The surface this binder covers belongs to a bacterial transcriptional repressor. It spans several helices and neighbouring loops, mixing leucines, prolines and aromatic rings with charged and polar side chains. The binder is a nanobody of 118 residues.

Target sequence: MVSKLRSRGVRMTPQRLGVLKTLAGSVNHPTVEEIYEQIKRQFPTVSLATVYKTVSLLKGLNEVLELGFPDASNRYDGYRPFPHPHVICVRCRKIMDPELVNLEAISAEMSRKTGYEIQYHRLDFFGICPECRKSG

Starting nanobody: EVQLVESGGGLVQPGGSLTLSCAASGFTGDFDWMAWYRQAPGKKRELVAGVTDFGITNYMDSVKGRFTISRDNAKNSVYLQMNSLRAEDTAVYYCAAYLRRGGYSLYWGQGTLVTVSS

The two are predicted to dock like this:
């Protein structure tokens, strides 16, 4: 494990490995601040800046997915670190991870229409969850 | 063509153990992520355990401490050691693997049945 990270030029300190493991076990799509609060329990001297830098590194390694929001902190998915759809409630910010059956067909159509070899995708849906719909 | 073949399923008593194996063929190199999913009758397919290329594991809450996922990249294989089995673990278990360069979806095996009953 560590040797493979080193072959990509990544220095994996205990704090960095702790951040990665925290993300891998998190089903709730945490923000960097939420990750920091969790990792601080294991590494009291860790800085928020260190956590930000580590998450950015892991994003570049495709070990986490970044879920971007225009007016809120980004969230991260390390539990399923491969491209998959997310559905986000615009009112309460709840995130769901549904299975999408024909994703390959969508990619194939894009490849056919553009000539591109598709490498990865980002696919997010924004809507109103059933709970928020009840509240009007 | 990438193919995943599961083995090791069967009938076991509550509290027993099984080891599931999944071997990949038609691919040289390392999968970016490998995993075990399961699906009980009438239920949605759910992620049981996953392991990244770097060896970082995750588990669904109900199997933590009882199941262990491991992979052997030299054999292109992933394993699930299942201990302290319970009736609710009864399901078809599916091997899954992901290649970043292979697109946007998982490769899937055909499944192996695990039945936990007395």
């Amino acid at each position: 494990m560590v040797s493979k990270l080193r072959s990509r030029g990544v220095r994996m300190t205990p704090q960095r490995l702790g951040v990665l493991k925290t993300l891998a076990g998190s089903v709730n799509h945490p923000t960097v601040e939420e990750i920091y609060e969790q990792i601080k329990r294991q590494f009291p001297t860790v800085s928020l800046a260190t956590v930000y830098k580590t998450v950015s590194l892991l994003k570049g390694l495709n070990e986490v997915l970044e879920l971007g929001f225009p007016d809120a902190s980004n969230r991260y998915d390390g539990y399923r670190p491969f491209p998959h759809p997310h559905v986000i409630c615009v009112r309460c910010r709840k995130i769901m991870d549904p299975e999408l059956v024909n994703l390959e067909a969508i990619s194939a159509e894009m490849s056919r229409k553009t000539g591109y070899e598709i490498q990865y995708h980002r696919l997010d849906f924004f809507g109103i969850c059933p709970e928020c719909r009840k509240s009007g | 063509e990438v193919q995943l073949v599961e083995s090791g399923g069967g009938l076991v008593q509550p509290g027993g153990s099984l080891t599931l194996s999944c071997a990949a063929s038609g691919f040289t190199g390392d999968f970016d992520w490998m995993a075990w999913y399961r699906q009980a009758p009438g239920k949605k397919r759910e992620l049981v355990a996953g392991v990244t290329d770097f060896g970082i594991t995750n588990y669904m809450d109900s199997v933590k401490g009882r199941f262990t996922i491991s992979r052997d990249n030299a054999k292109n294989s992933v394993y699930l050691q299942m201990n302290s089995l319970r009736a609710e673990d009864t399901a078809v278990y599916y091997c899954a693997a992901y290649l970043r360069r292979g697109g946007y979806s998982l490769y899937w095996g055909q499944g192996t049945l695990v039945t936990v009953s007395s």

Every interface here is generated by a model, and every effect on binding is predicted from it rather than measured. Each step alters the baseline, meaning the best design so far. Residues are numbered sequentially along each chain, not by an antibody scheme.

## Step 1: Position 98

With histidine in place of Tyr98, in the binder's CDR3 loop, predicted affinity decreases. Neither this variant nor the starting design can be placed reliably on the target, so contacts cannot explain the loss. Tyr98 stays.

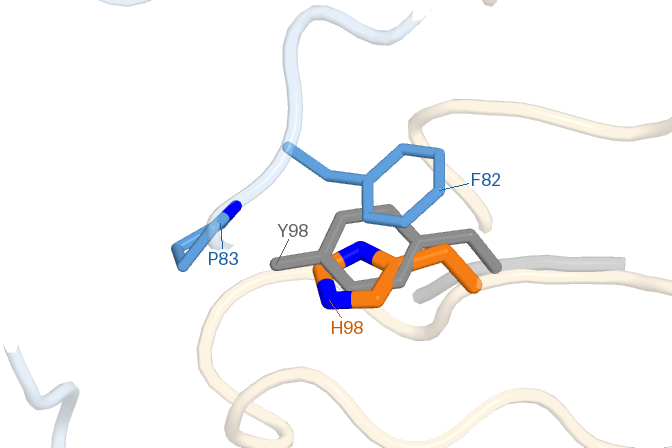
Histidine (orange) in place of binder Tyr98 (gray), with the target's Phe82 and Pro83 in blue. The close-ups each come from a single predicted structure, whose polar contacts are dashed; the text follows the consensus of the predictions, so the two can differ.

## Step 2: Position 58

Within CDR2, aspartate in place of Asn58 lowers the binder's computed affinity. The swap adds a negative charge with little change in shape, but without a dependable model of the complex, the cause remains open. Asn58 stays.

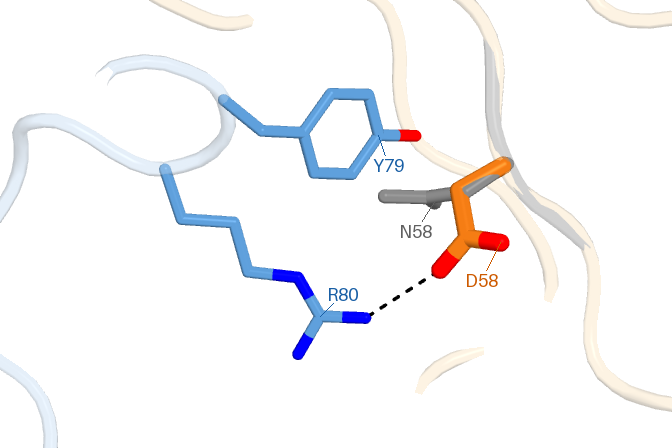
Aspartate in place of Asn58 near target Tyr79 and Arg80, with the old binder laid onto the new pose.

## Step 3: Position 59

The binder bearing tryptophan in place of Tyr59, also in CDR2, is predicted to engage the target less tightly than the baseline does. Its placement is again too uncertain to interpret, and the starting design remains the baseline.

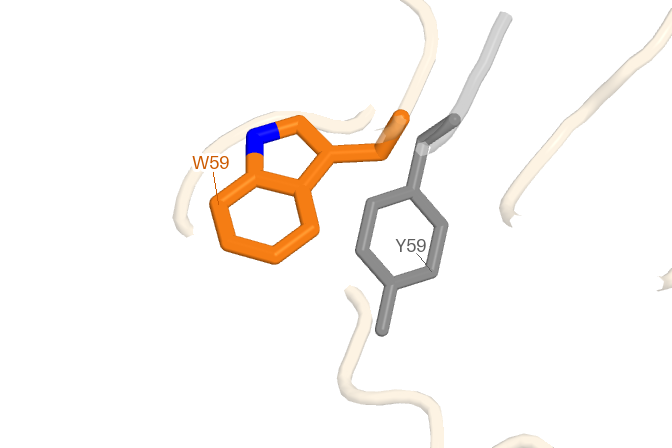
Tryptophan in place of Tyr59, with no target residue near enough to draw.

## Step 4: Position 52

By the model's reckoning, histidine in place of Thr52 in CDR2 makes a stronger binder than the baseline. Where the threonine version has no settled position, this one docks credibly, with His52 against the target's Ala24 and Pro81. The flat imidazole ring reaches farther than threonine, which may let it span the gap between helix and loop. His52 is carried forward.

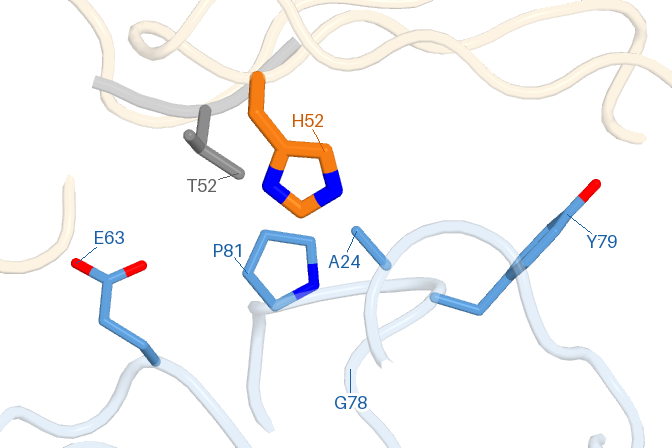
Histidine in place of Thr52, among target Ala24, Glu63, Gly78, Tyr79 and Pro81.

## Step 5: Positions 98 and 106

This step evaluates valine in place of both Tyr98 and Leu106 in CDR3, which hurts predicted binding. In the baseline, Tyr98 lies across the target's Pro81, Phe82 and Pro83, and Leu106 also meets that phenylalanine. With the valines, the model no longer places the binder reliably. Short side chains probably cover this nonpolar loop poorly, though the step cannot separate the swaps. Neither is kept.

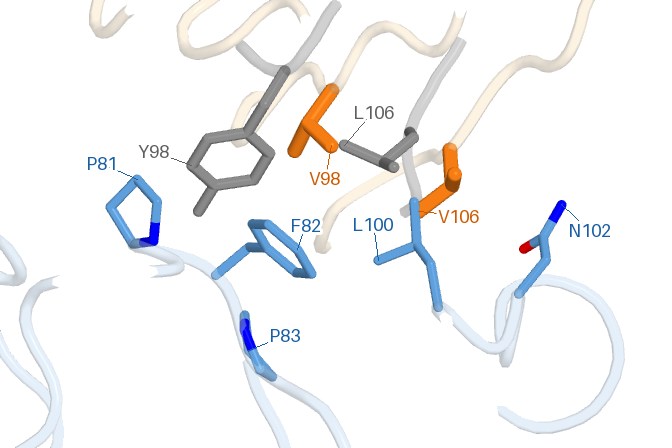
Valines in place of Tyr98 and Leu106, with target Pro81, Phe82, Pro83, Leu100 and Asn102.

## Step 6: Position 103

Proline in place of Gly103 in CDR3 is classed as neutral for predicted affinity. Glycine has no consistent partner, and proline only grazes the target's Ile118. Stiffening the backbone here seems to offer little, so the baseline stands.

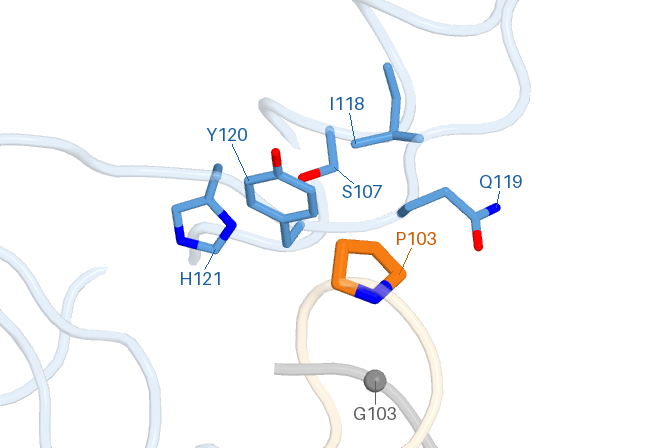
Proline in place of Gly103 near target Ser107 and Ile118 through His121, with the old binder laid onto the new pose.

## Step 7: Position 106

With valine in place of Leu106 alone, modelled affinity decreases. Valine still meets the target's Phe82, as leucine does, but the binder's Tyr98 loses its contact with target Pro81. The longer leucine may therefore help seat its neighbour, and it stays.

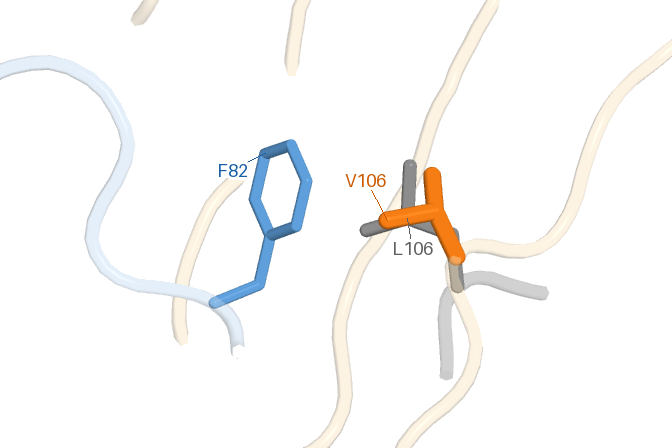
Valine in place of Leu106, beside target Phe82.

## Step 8: Positions 33 and 54

Within the binder, valine in place of Trp33 in CDR1 and methionine in place of Phe54 in CDR2 together reduce predicted affinity sharply. In the baseline, Trp33 rests on the target's Pro81 and Phe82, and Phe54 on its Met1, Val2 and Leu20. The variant finds no convincing fit. Both replacements are hydrophobic, which suggests that ring size and shape matter too, although either swap could be responsible. Both are discarded.

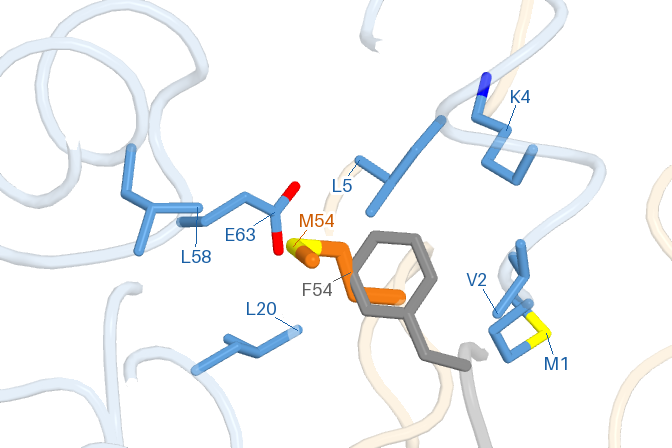
Methionine in place of Phe54, with nearby target residues including Met1, Val2, Leu5 and Leu20.

## Step 9: Position 53

The binder bearing serine in place of Asp53 in CDR2 is predicted to engage the target far more tightly than the baseline does. Aspartate forms a salt bridge with the target's Lys4. Serine instead makes a backbone hydrogen bond to that lysine and also bonds to target Glu63.

The binder shifts, and its His52 gains packing against target Leu20 and hydrogen bonds to both the side chain and backbone of Glu63. In exchange, the binder's Ile56 leaves target Ala24, its Tyr98 leaves target Pro81, and its Arg100 loses a salt bridge to Glu63. Removing a negative charge plausibly lets CDR2 settle beside this glutamate, a gain that can outweigh lost salt bridges. Ser53 joins the baseline.

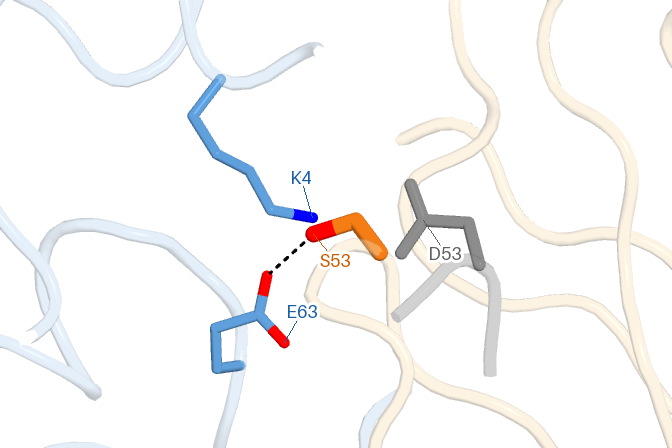
Serine in place of Asp53, with target Lys4 and Glu63.

## Step 10: Position 30

By the model's reckoning, threonine in place of Asp30 in CDR1 gives about as good a binder as the baseline. Aspartate only brushes the target's Arg6, and threonine makes no lasting contact, so little seems to be at stake. The baseline is unchanged.

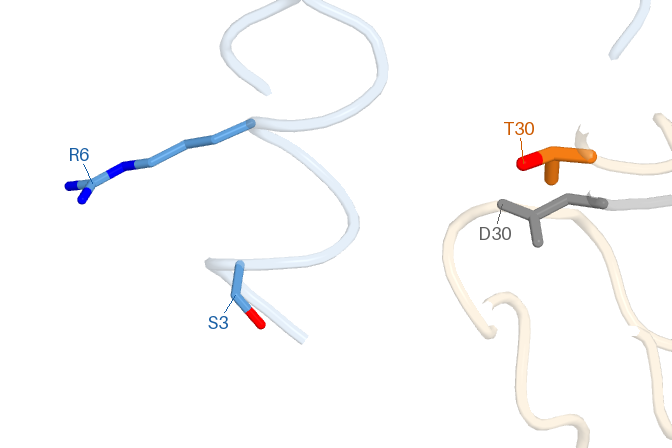
Threonine in place of Asp30, near target Ser3 and Arg6.

## Step 11: Positions 30 and 32

Next comes threonine in place of Asp30 together with asparagine in place of Asp32, a CDR1 pairing that helps predicted binding. Thr30 again has no steady partner. Asp32 makes only glancing contact with the target's Leu61 and Glu63, whereas Asn32 hydrogen-bonds to that leucine's backbone. Meanwhile, the binder's Tyr104 moves from the target's Gln119 and Tyr120 to its Glu104.

Since Thr30 alone is neutral, Asn32 is the likely contributor. Its amide can donate a hydrogen bond, as a carboxylate cannot, and it removes another negative charge near target Glu63. Both swaps are carried forward.

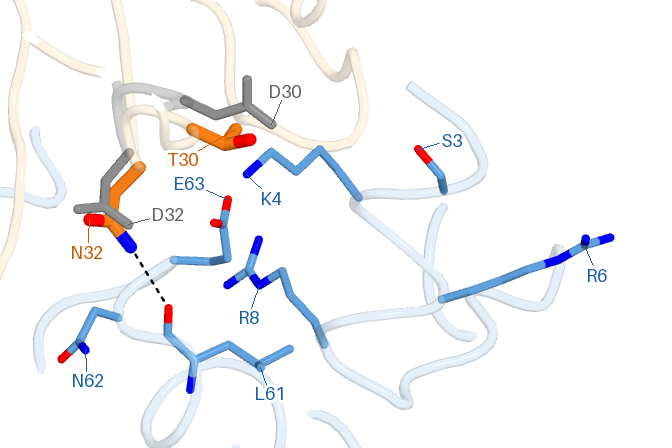
Asparagine in place of Asp32 and threonine in place of Asp30, with target residues including Arg6, Leu61, Asn62 and Glu63.

## Step 12: Position 98

Methionine in place of Tyr98 is classed by the model as affinity-reducing. Tyrosine covers the target's Phe82 and Pro83, while methionine keeps only Phe82. The binder's Tyr37 and Arg45 also part from target Leu100, and its Tyr104 from target Glu104. As with histidine and valine earlier, the replacement may lack the breadth of tyrosine's ring. Tyr98 stays.

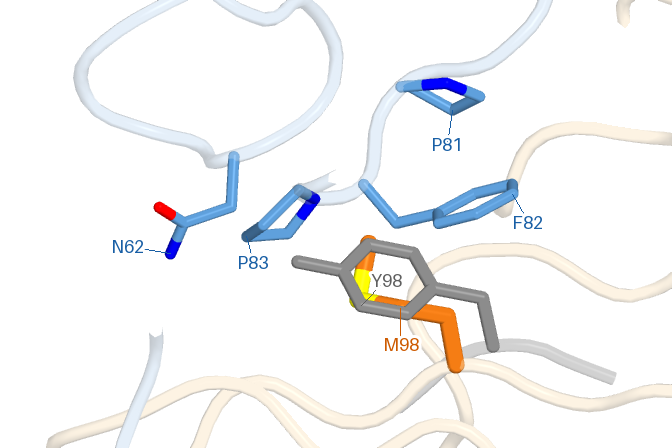
Methionine in place of Tyr98, with target Asn62, Pro81, Phe82 and Pro83.

## Step 13: Position 104

With glutamine in place of Tyr104 in CDR3, computed affinity is roughly maintained. Either side chain lies against the target's Glu104, so this contact does not appear to need an aromatic ring. The baseline keeps tyrosine.

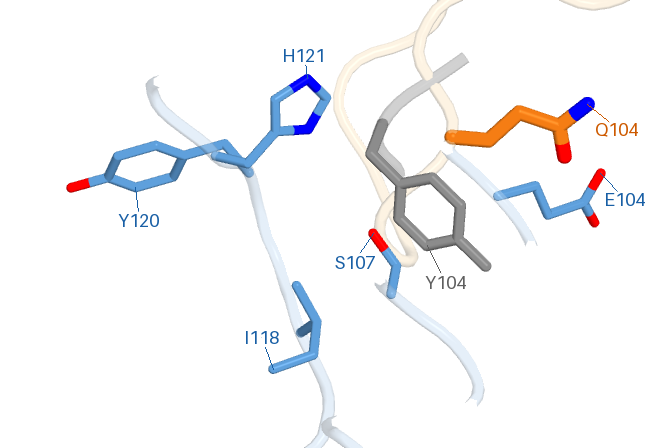
Glutamine in place of binder Tyr104, with target Glu104, Ser107, Ile118, Tyr120 and His121.

## Step 14: Position 103

Within CDR3, histidine in place of Gly103 leaves predicted affinity about the same. Glycine skims the target's Gln119, whereas histidine presses against it and adds a backbone hydrogen bond. However, the binder's Tyr37 and Trp108 lose target Leu100, and its Tyr104 loses target Glu104. Gains and losses may cancel, and the swap is not adopted.

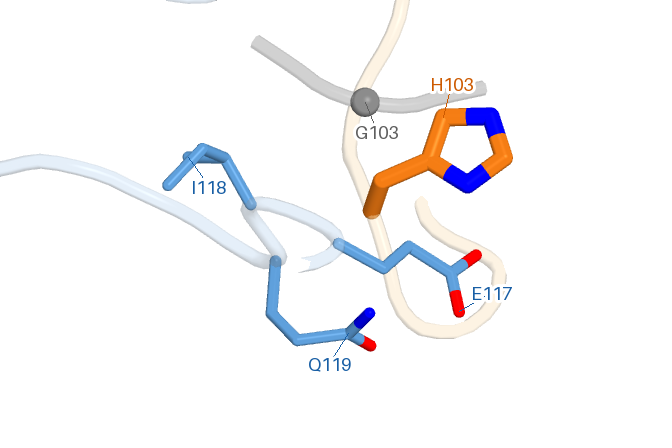
Histidine in place of Gly103, beside target Glu117, Ile118 and Gln119.

## Step 15: Positions 33 and 105

The binder bearing histidine in place of Trp33 in CDR1 and arginine in place of Ser105 in CDR3 is expected to bind less tightly than the baseline. His33 keeps tryptophan's contact with target Pro81 but loses Phe82. Arg105 just reaches target Glu104, where serine has no regular partner. The binder's Asn58 also loses its hydrogen bond to the backbone of target Ala24, and its Tyr37 and Trp108 leave target Leu100. The smaller ring is a plausible cause, but neither swap is tested alone. Both are dropped.

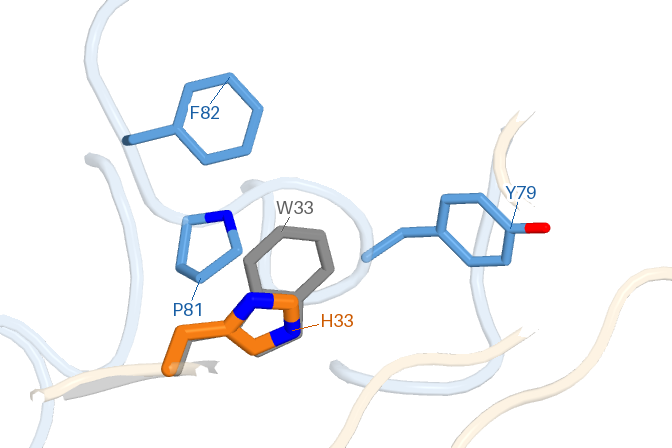
Histidine in place of Trp33, with target Tyr79, Pro81 and Phe82.

## What this target wants

The best design overall carries Thr30, Asn32, His52 and Ser53. It has a confidently modelled interface and is predicted to bind far better than the start.

Final nanobody: EVQLVESGGGLVQPGGSLTLSCAASGFTGTFNWMAWYRQAPGKKRELVAGVHSFGITNYMDSVKGRFTISRDNAKNSVYLQMNSLRAEDTAVYYCAAYLRRGGYSLYWGQGTLVTVSS

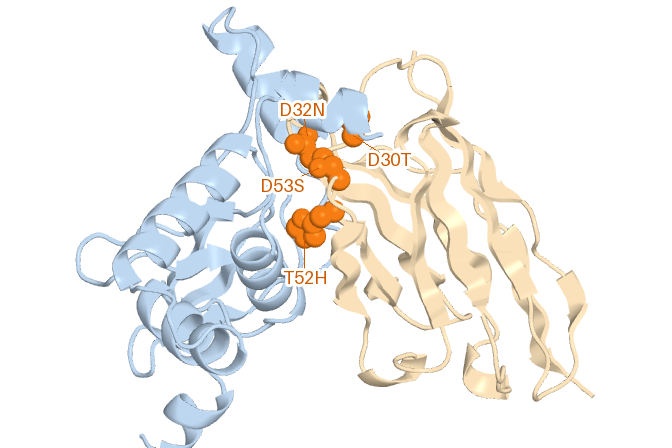
The final complex, with the target pale blue, the binder pale orange and the side chains that differ from the start as orange spheres.

The predictions favor uncharged hydrogen-bonding residues around the target's Glu63. In the final model, the binder's His52 bonds to that glutamate and to the target backbone there and at Gly78. Its Ser53 bonds to target Arg8 and Glu63, and its Asn32 to the backbone of target Leu61.

They also favor large aromatic or nonpolar side chains over the target's Pro81 to Pro83, supplied by the binder's Trp33, Tyr98 and Leu106. Elsewhere in the binder, Phe54 and Ile56 cover the leucine-rich helices, Asn58 and Tyr59 hydrogen-bond to target Tyr79, and framework residues Tyr37, Arg45 and Trp108 gather on target Leu100.

Binder positions 30, 103 and 104 tolerate the swaps tried. For predicted affinity, the things to avoid are aspartate at 32, 53 or 58, tryptophan at 59, and smaller side chains facing the target's Phe82.